The target was an ASCH domain-containing protein from Chloroflexota.

Target sequence: MSRTKVLWVREPALQAILSGRKRVEVRVGYPNIRRLQRGDVLLLNERYPYRIRDIRVYPSHEALLAHEDPHTIAPHLRPEEVLPALRALYPPEKEALGVYALEIEPIEPSTNSQTDEATQ

Starting nanobody (VHH), numbered sequentially along the chain: QVQLVESGGGLVQAGASLRLSCAASGSSDLDLVTIMGWYRQAPGKQRELVAAILARVPVTNYADSVKGRFTISRDRAKNMVYLQMNSLKPEDTAVYYCNFELNRPGESEESWGQGTQVTVSS

Folding the sequences together gives this model.
């Protein structure tokens, strides 16, 4: 059964997630991150429920960016700015923990929106 | 820093109940706690989640093996976390550890207690 976990994201990242532009959160493999599983619910900032759709693990930020779309990670940055930003947040020595791409999707309050979708 | 001390373990017969307590102390770091929980480890096995509760919302997680038998609760005013263990089975025998997860922007950390032994005899 899925578990509910908490992650705190900085406000700019939170707003990008809430708007749907950011769909991948990047973390390093601290113990609480390593315990996350596909299907878990992340209660972002203790308020906004998102489901972990997939977890992909890389040996470095460079390896992550070779396979992930930088616009889904940091839509407010130019693509070439994403690597420096990740390194500022997680210095190279932290990459040894593993670099985690957490692909998330919103939990729809009304996933069965037949009434509204049928009329629109 | 957050320090955790467990109590309430012991030797009981199958079908009995126990209540574990976890007392948390520390500095203002207690305000950073996001999840409080109980893990257990039997000899030669990996530490596994038993139950967790979010610090500020009433959301709980339980291992499938304990659902309906164990209940996690917290007292925020006393910085206490409890695990009510009912209908105990021999397979519940383990060292039980309290765990608090703390989250700061850009980093994560956790604290563990020293553990309390629970032994369930058949």
């Amino acid at each position: 059964m899925s578990r509910t976990k908490v992650l705190w994201v900085r406000e700019p990242a939170l707003q990008a997630i809430l708007s749907g532009r950011k769909r991948v959160e990047v973390r390093v493999g601290y113990p609480n991150i390593r315990r996350l599983q596909r299907g878990d619910v992340l209660l972002l900032n203790e308020r906004y429920p998102y489901r972990i759709r997939d977890i992909r693990v890389y040996p470095s930020h460079e390896a992550l960016l070779a396979h992930e779309d930088p616009h889904t990670i940091a839509p407010h940055l130019r693509p070439e700015e994403v690597l420096p930003a990740l390194r500022a947040l997680y210095p190279p020595e932290k990459e040894a923990l593993g670099v985690y791409a957490l692909e998330i999707e919103p939990i729809e309050p009304s996933t069965n929106s037949q009434t509204d979708e049928a009329t629109q | 820093q957050v320090q955790l001390v467990e109590s309430g373990g012991g030797l009981v017969q199958a079908g009995a109940s126990l209540r574990l307590s976890c007392a948390a102390s520390g500095s203002s770091d207690l305000d950073l706690v996001t999840i409080m929980g109980w893990y257990r480890q039997a000899p030669g096995k990996q530490r596994e989640l038993v139950a967790a509760i979010l610090a500020r919302v009433p959301v709980t997680n339980y291992a499938d093996s304990v659902k309906g038998r164990f209940t996690i609760s917290r007292d925020r005013a006393k910085n206490m976390v409890y695990l009510q263990m009912n209908s105990l089975k021999p397979e519940d025998t383990a060292v039980y550890y309290c765990n608090f997860e703390l989250n700061r922007p850009g980093e994560s950390e956790e604290s563990w207690g020293q553990g309390t032994q629970v032994t369930v005899s058949s």

All structures here were computer models, and every effect on binding was predicted from them rather than measured.

## Variant 1: CDR2 position 59

Introducing p.Val59Tyr into the binder greatly lowered its predicted affinity for the target. Val59 had rested against target Thr4, in a strand near the N-terminus. With tyrosine, the nanobody could not be placed reliably, leaving no new contacts to interpret. The large ring may have been too bulky for a spot that suited a compact side chain. The starting sequence remained the working design.

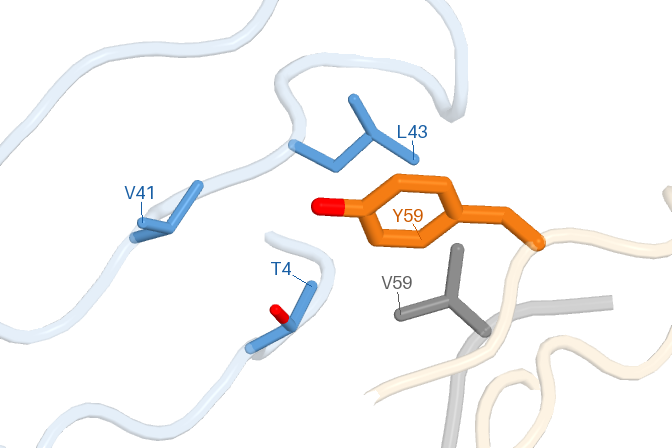
The p.Val59Tyr site with target Thr4, Val41 and Leu43, showing the old side chain in gray, the new one in orange and target residues in blue. Here and below, any dashes link polar atoms that lie close in one sampled model; the text counts only contacts that most of the models share.

## Variant 2: CDR3 position 106

One would expect the p.Gly106Arg variant to bind far more weakly than the working design. Gly106 had only grazed target Leu89 and Tyr90, and the variant gave no dependable model of the complex. A long, positively charged side chain plausibly fitted poorly beside these hydrophobic residues and the nearby target Arg10. The substitution was dropped.

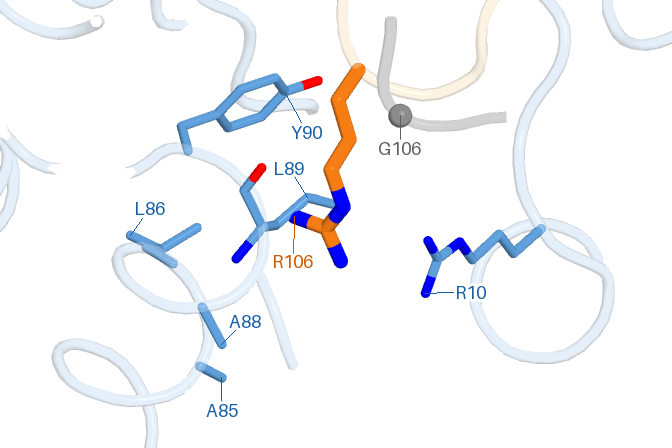
The p.Gly106Arg variant laid onto the earlier design's pose, with target Arg10, Leu89, Tyr90 and neighbors.

## Variant 3: CDR3 position 103

The p.Asn103Val variant brought a large loss of predicted affinity. Asn103 had lain against target Trp8, whereas valine left the binding arrangement uncertain. Valine branches close to the backbone and lacks asparagine's hydrogen-bonding amide, and either difference could have mattered. The working design kept Asn103.

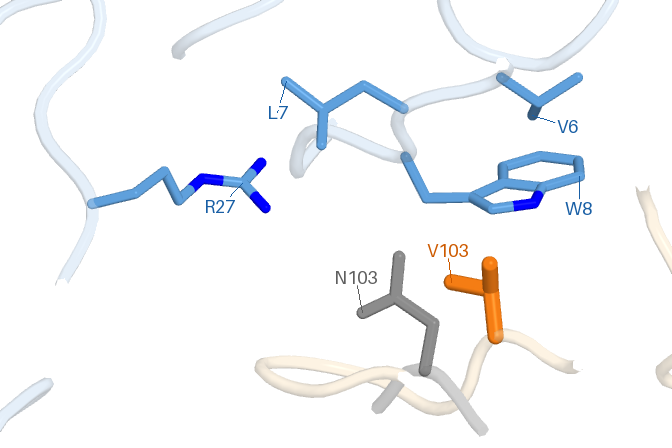
The p.Asn103Val site with target Val6, Leu7, Trp8 and Arg27.

## Variant 4: CDR3 position 105

After p.Pro105Leu, the modelled interface was plausibly much less stable. Pro105 had made only glancing contact with target Arg10, and no trustworthy pose emerged with leucine. So light a contact hardly explained the loss. Proline restricts backbone rotation, however, so it may have helped hold CDR3 in shape. It was retained.

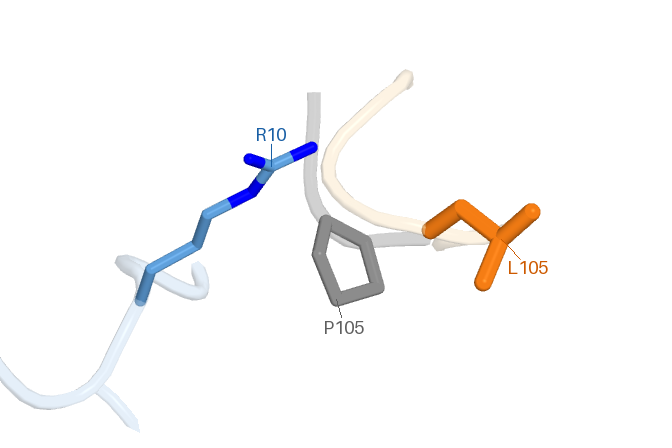
The p.Pro105Leu variant laid onto the earlier design's pose, beside target Arg10.

## Variant 5: CDR1 position 35 and CDR3 position 106

Together, p.Ile35Glu and p.Gly106Leu gave a far better predicted binder. Ile35 had leaned on target Lys5 and Val6, while Glu35 formed salt bridges with target Arg3 and Lys5, matching that strand's positive charge. Where Gly106 had scarcely reached the target, Leu106 nestled against Arg10, Leu89 and Tyr90, and its backbone hydrogen-bonded to Tyr90.

Elsewhere, binder Tyr39 gained a hydrogen bond to target Arg3, binder Val57 met target Leu43, and binder Glu101 met target Asn32. Charge pairing and hydrophobic contact were both plausible contributors, but this variant could not separate them. It became the working design.

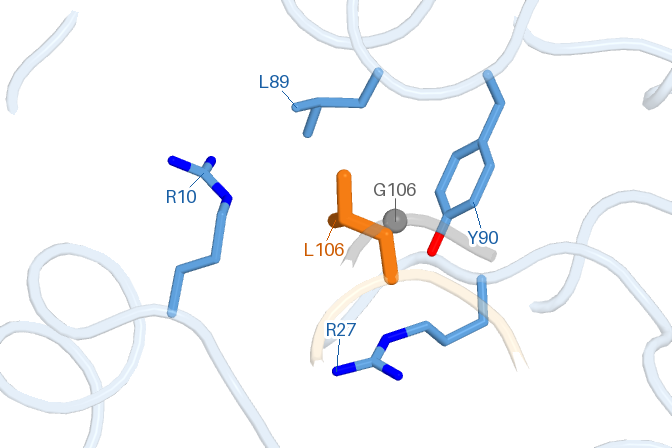
The p.Gly106Leu site with target Arg10, Arg27, Leu89 and Tyr90.

## Variant 6: CDR2 position 61

Introducing p.Asn61Thr left predicted affinity about the same. Asn61 had contacted target Arg3 and hydrogen-bonded to the backbone of target Thr4. Thr61 merely brushed the target's N-terminal stretch, from Met1 to Thr4. The hydrogen bond therefore seemed dispensable, a reminder that a visible contact need not contribute much. The working design was unchanged.

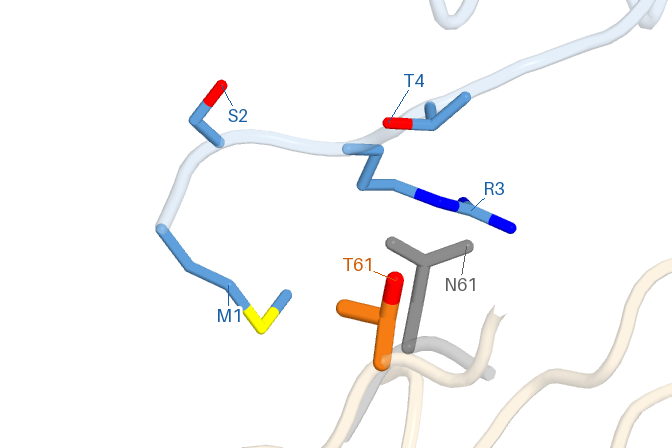
The p.Asn61Thr site with target Met1, Ser2, Arg3 and Thr4.

## Variant 7: CDR1 position 35

The p.Glu35Thr variant was expected to bind more weakly than the working design. Glu35 had paired with target Arg3 and Lys5, but the short, neutral threonine made no lasting contact. Binder Tyr39 also lost its hydrogen bond to target Arg3, and binder Glu101 and Asn103 lost their interactions with target Asn32, although Asn103 regained contact with target Trp8. Because Leu106 was still present, the result suggested that the glutamate was useful in its own right. Glu35 stayed.

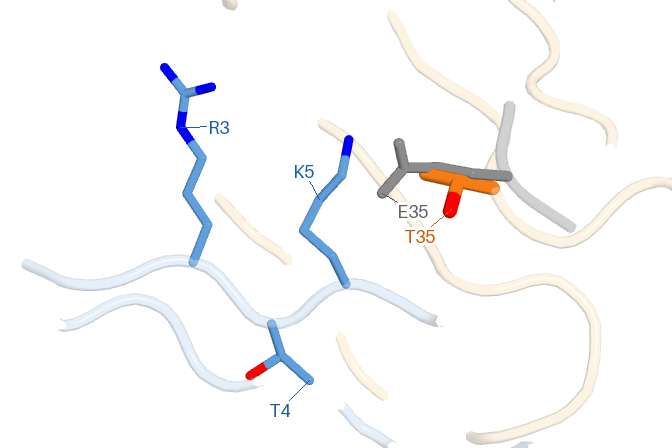
The p.Glu35Thr site with target Arg3, Thr4 and Lys5.

## Variant 8: CDR3 position 108

The p.Ser108Phe variant produced a gain in predicted affinity. Ser108 had touched and hydrogen-bonded to target Asn32. Phe108 spread across target Tyr30, Pro31 and Asn32, where a loop enters a helix. Tyrosine and proline rings make good partners for an aromatic side chain, and this broader contact probably outweighed the lost hydrogen bond.

Binder Asn103 settled against target Trp8, while it and binder Glu101 gave up interactions with target Asn32, and binder Thr34 lost touch with target Val6. Phe108 joined the working design.

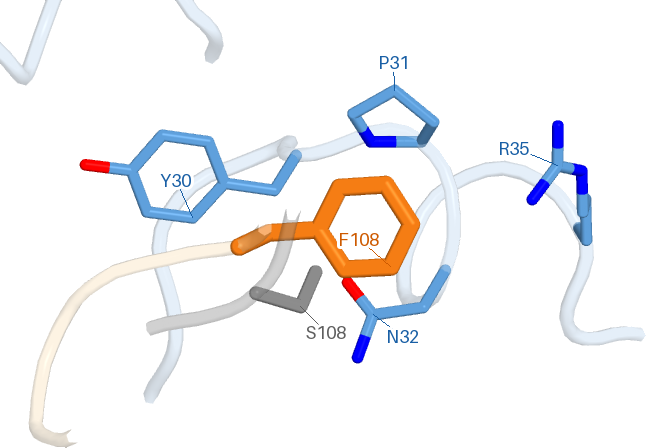
The p.Ser108Phe site with target Tyr30, Pro31, Asn32 and Arg35.

## Variant 9: CDR2 position 61

After p.Asn61Asp, the modelled interface was plausibly as stable as before. Asp61 preserved asparagine's contact with target Arg3 and its hydrogen bond to the target Thr4 backbone, and added a salt bridge to Arg3. Binder Tyr39, however, lost its hydrogen bond to that arginine. The changes may have cancelled, or Arg3, already paired with binder Glu35, may have had little to gain from another acid. Asn61 was kept.

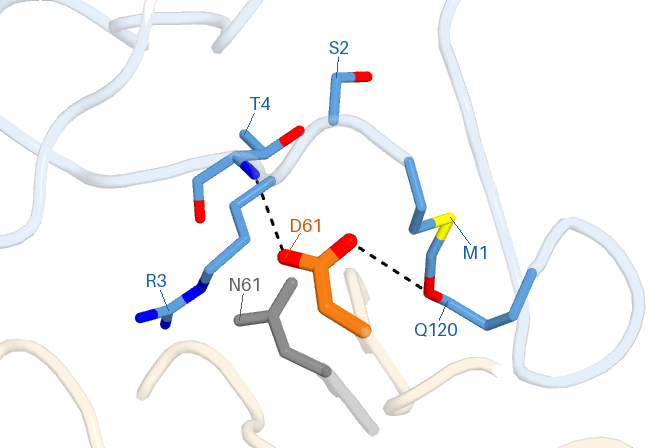
The p.Asn61Asp site with target Met1, Ser2, Arg3, Thr4 and Gln120.

## Variant 10: CDR3 position 103

The p.Asn103Gln substitution made a better predicted binder. Like asparagine, glutamine lay against target Trp8, but it also hydrogen-bonded to the backbone of target Val6 and Trp8. Its extra methylene group apparently brought the amide within reach of those backbone atoms, which valine could not have bonded with through its side chain. Binder Thr34 recovered contact with target Val6, and binder Glu110 with target Pro31. Gln103 was carried forward.

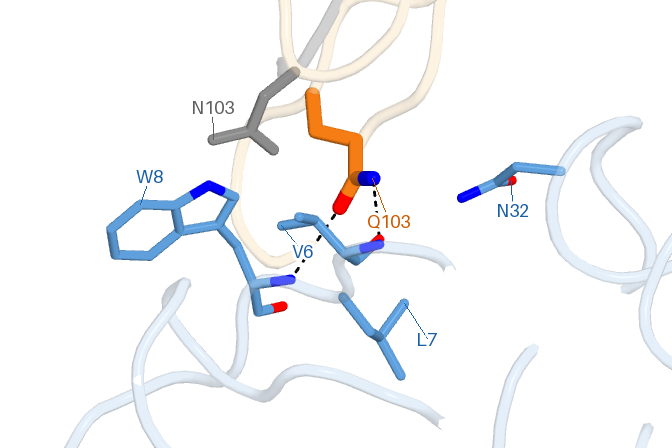
The p.Asn103Gln site with target Val6, Leu7, Trp8 and Asn32.

## Variant 11: CDR2 position 61 and CDR3 position 110

Introducing p.Asn61Gly and p.Glu110Trp together sharply lowered predicted affinity. Gly61 kept none of asparagine's steady contacts with target Arg3 and Thr4. Trp110 still touched target Pro31 and lay against target Arg35, but could not replace glutamate's salt bridge to that arginine. Binder Glu101 lost its own salt bridge to Arg35, and binder Tyr39 its hydrogen bond to target Arg3.

Since position 61 had tolerated other substitutions, lost charge pairing at Arg35 was a tempting explanation, but neither change was tested alone. Both were discarded.

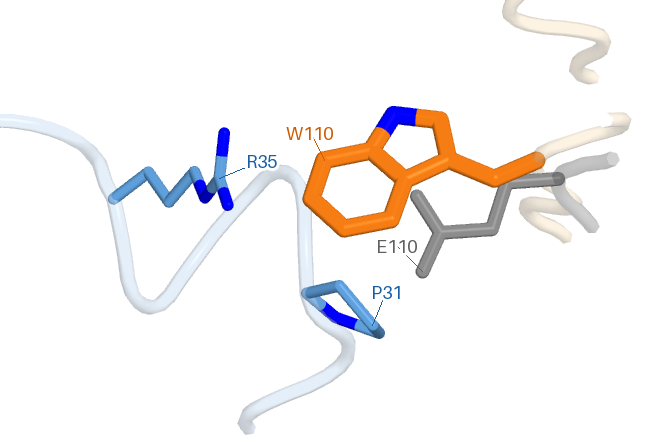
The p.Glu110Trp site with target Pro31 and Arg35.

## Variant 12: CDR3 position 101

One would expect the p.Glu101Leu variant to bind much more weakly than the working design. Glu101 had formed salt bridges with target Lys5 and Arg35, linking a strand and a helix, whereas leucine only skimmed them. Target Arg3 also lost its salt bridge with binder Glu35 and its hydrogen bond with binder Tyr39. New contact between binder Pro105 and target Val9 evidently did not compensate. This basic patch appeared to need a negative charge, and Glu101 remained.

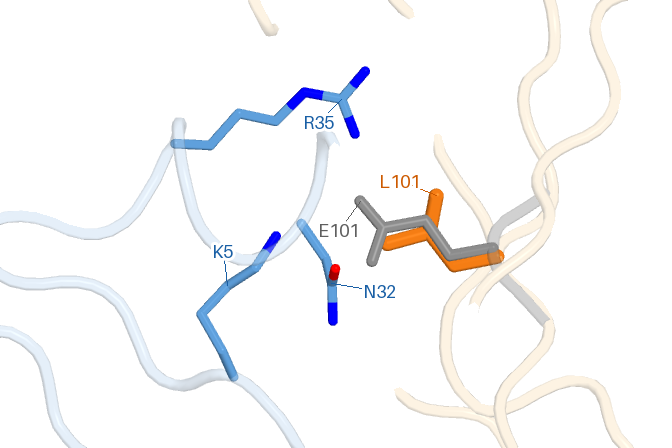
The p.Glu101Leu site with target Lys5, Asn32 and Arg35.

## Variant 13: CDR3 position 106

The p.Leu106Thr variant roughly matched the working design in predicted affinity. Leu106 had sat against target Arg10 and Leu89. Thr106 instead contacted target Leu89 and Tyr90, with a hydrogen bond from its backbone to target Tyr30. Set beside the arginine result, this suggested that the site accepted uncharged side chains of modest size without specifically requiring leucine. The working design kept Leu106.

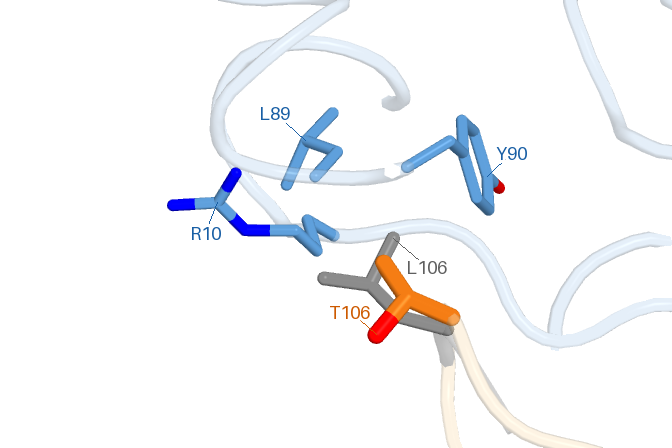
The p.Leu106Thr site with target Arg10, Leu89 and Tyr90.

## Variant 14: CDR3 position 103

After p.Gln103Leu, the modelled interface was plausibly less stable. Leucine touched target Val6 and Trp8 but lacked glutamine's hydrogen bonds to their backbone, and binder Thr34 slipped away from target Val6. With both valine and leucine faring worse than the amides they replaced, this position seemed to favor a polar group despite its hydrophobic neighbors. Gln103 was retained.

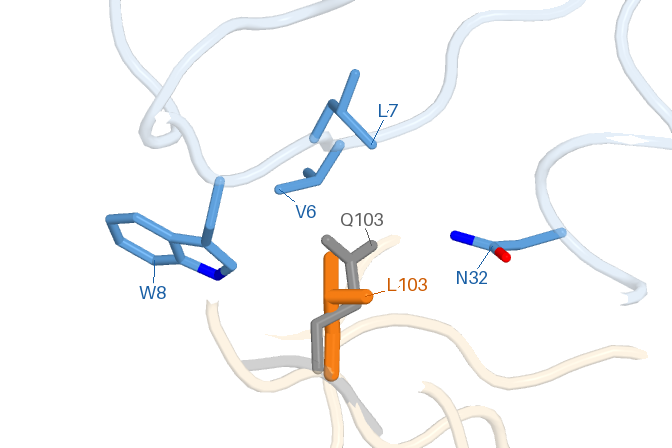
The p.Gln103Leu site with target Val6, Leu7, Trp8 and Asn32.

## Variant 15: CDR2 position 54 and CDR3 position 108

Combining p.Leu54Phe and p.Phe108Tyr gave a worse predicted binder. Leu54 had contacted target Val6, and Phe54 reached target Lys5 as well. Tyr108 kept phenylalanine's contacts with target Tyr30, Pro31 and Asn32 and added a hydrogen bond to target Arg35. Binder Val57 also met target Glu46, and binder Pro105 met target Trp8 and Val9.

Against these additions, target Arg3 lost its salt bridge with binder Glu35 and its hydrogen bond with binder Tyr39. That disruption may have outweighed the gains, though it could not be assigned to either substitution. Neither was adopted.

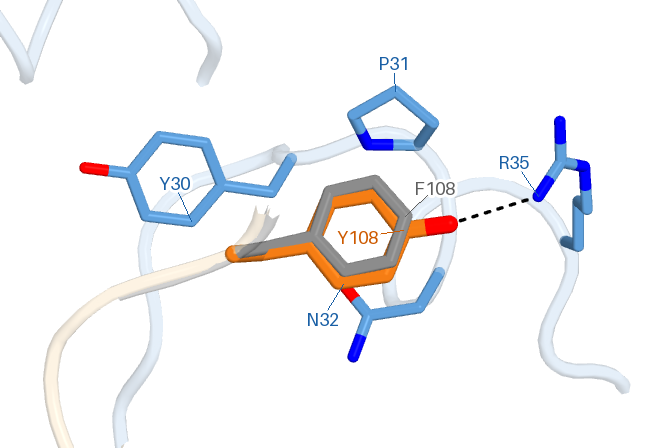
The p.Phe108Tyr site with target Tyr30, Pro31, Asn32 and Arg35.

## The final design

The best design was variant 10, which carried p.Ile35Glu, p.Asn103Gln, p.Gly106Leu and p.Ser108Phe. It had a confidently modelled interface and was predicted to bind far better than the starting nanobody.

Final sequence: QVQLVESGGGLVQAGASLRLSCAASGSSDLDLVTEMGWYRQAPGKQRELVAAILARVPVTNYADSVKGRFTISRDRAKNMVYLQMNSLKPEDTAVYYCNFELQRPLEFEESWGQGTQVTVSS

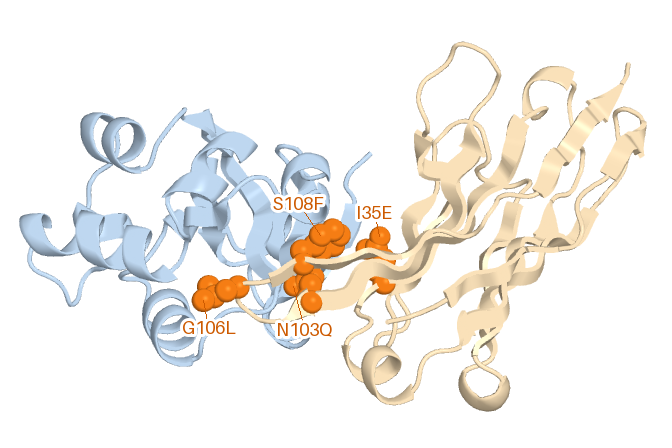
The whole final complex, with the target in pale blue, the binder in pale orange and side chains that differ from the start as orange spheres.

## What the predictions favored

The predictions favored acidic side chains facing the target's basic patch: binder Glu35 against Arg3 and Lys5, Glu101 against Lys5 and Arg35 and, less certainly, Glu110 against Arg35. In CDR3, they favored an amide at position 103 long enough to reach the backbone of target Val6 and Trp8, and phenylalanine at 108 to cover target Tyr30, Pro31 and Asn32. Binder position 106 accepted leucine or threonine beside target Leu89, while position 61 tolerated asparagine, aspartate or threonine.

The changes to avoid in the binder were neutral replacements for Glu35 or Glu101, valine or leucine at 103, arginine at 106, tyrosine in place of Val59 and leucine in place of Pro105. Added contacts did not improve predicted binding when they came at the expense of the salt bridges and hydrogen bonds around target Arg3 and Arg35.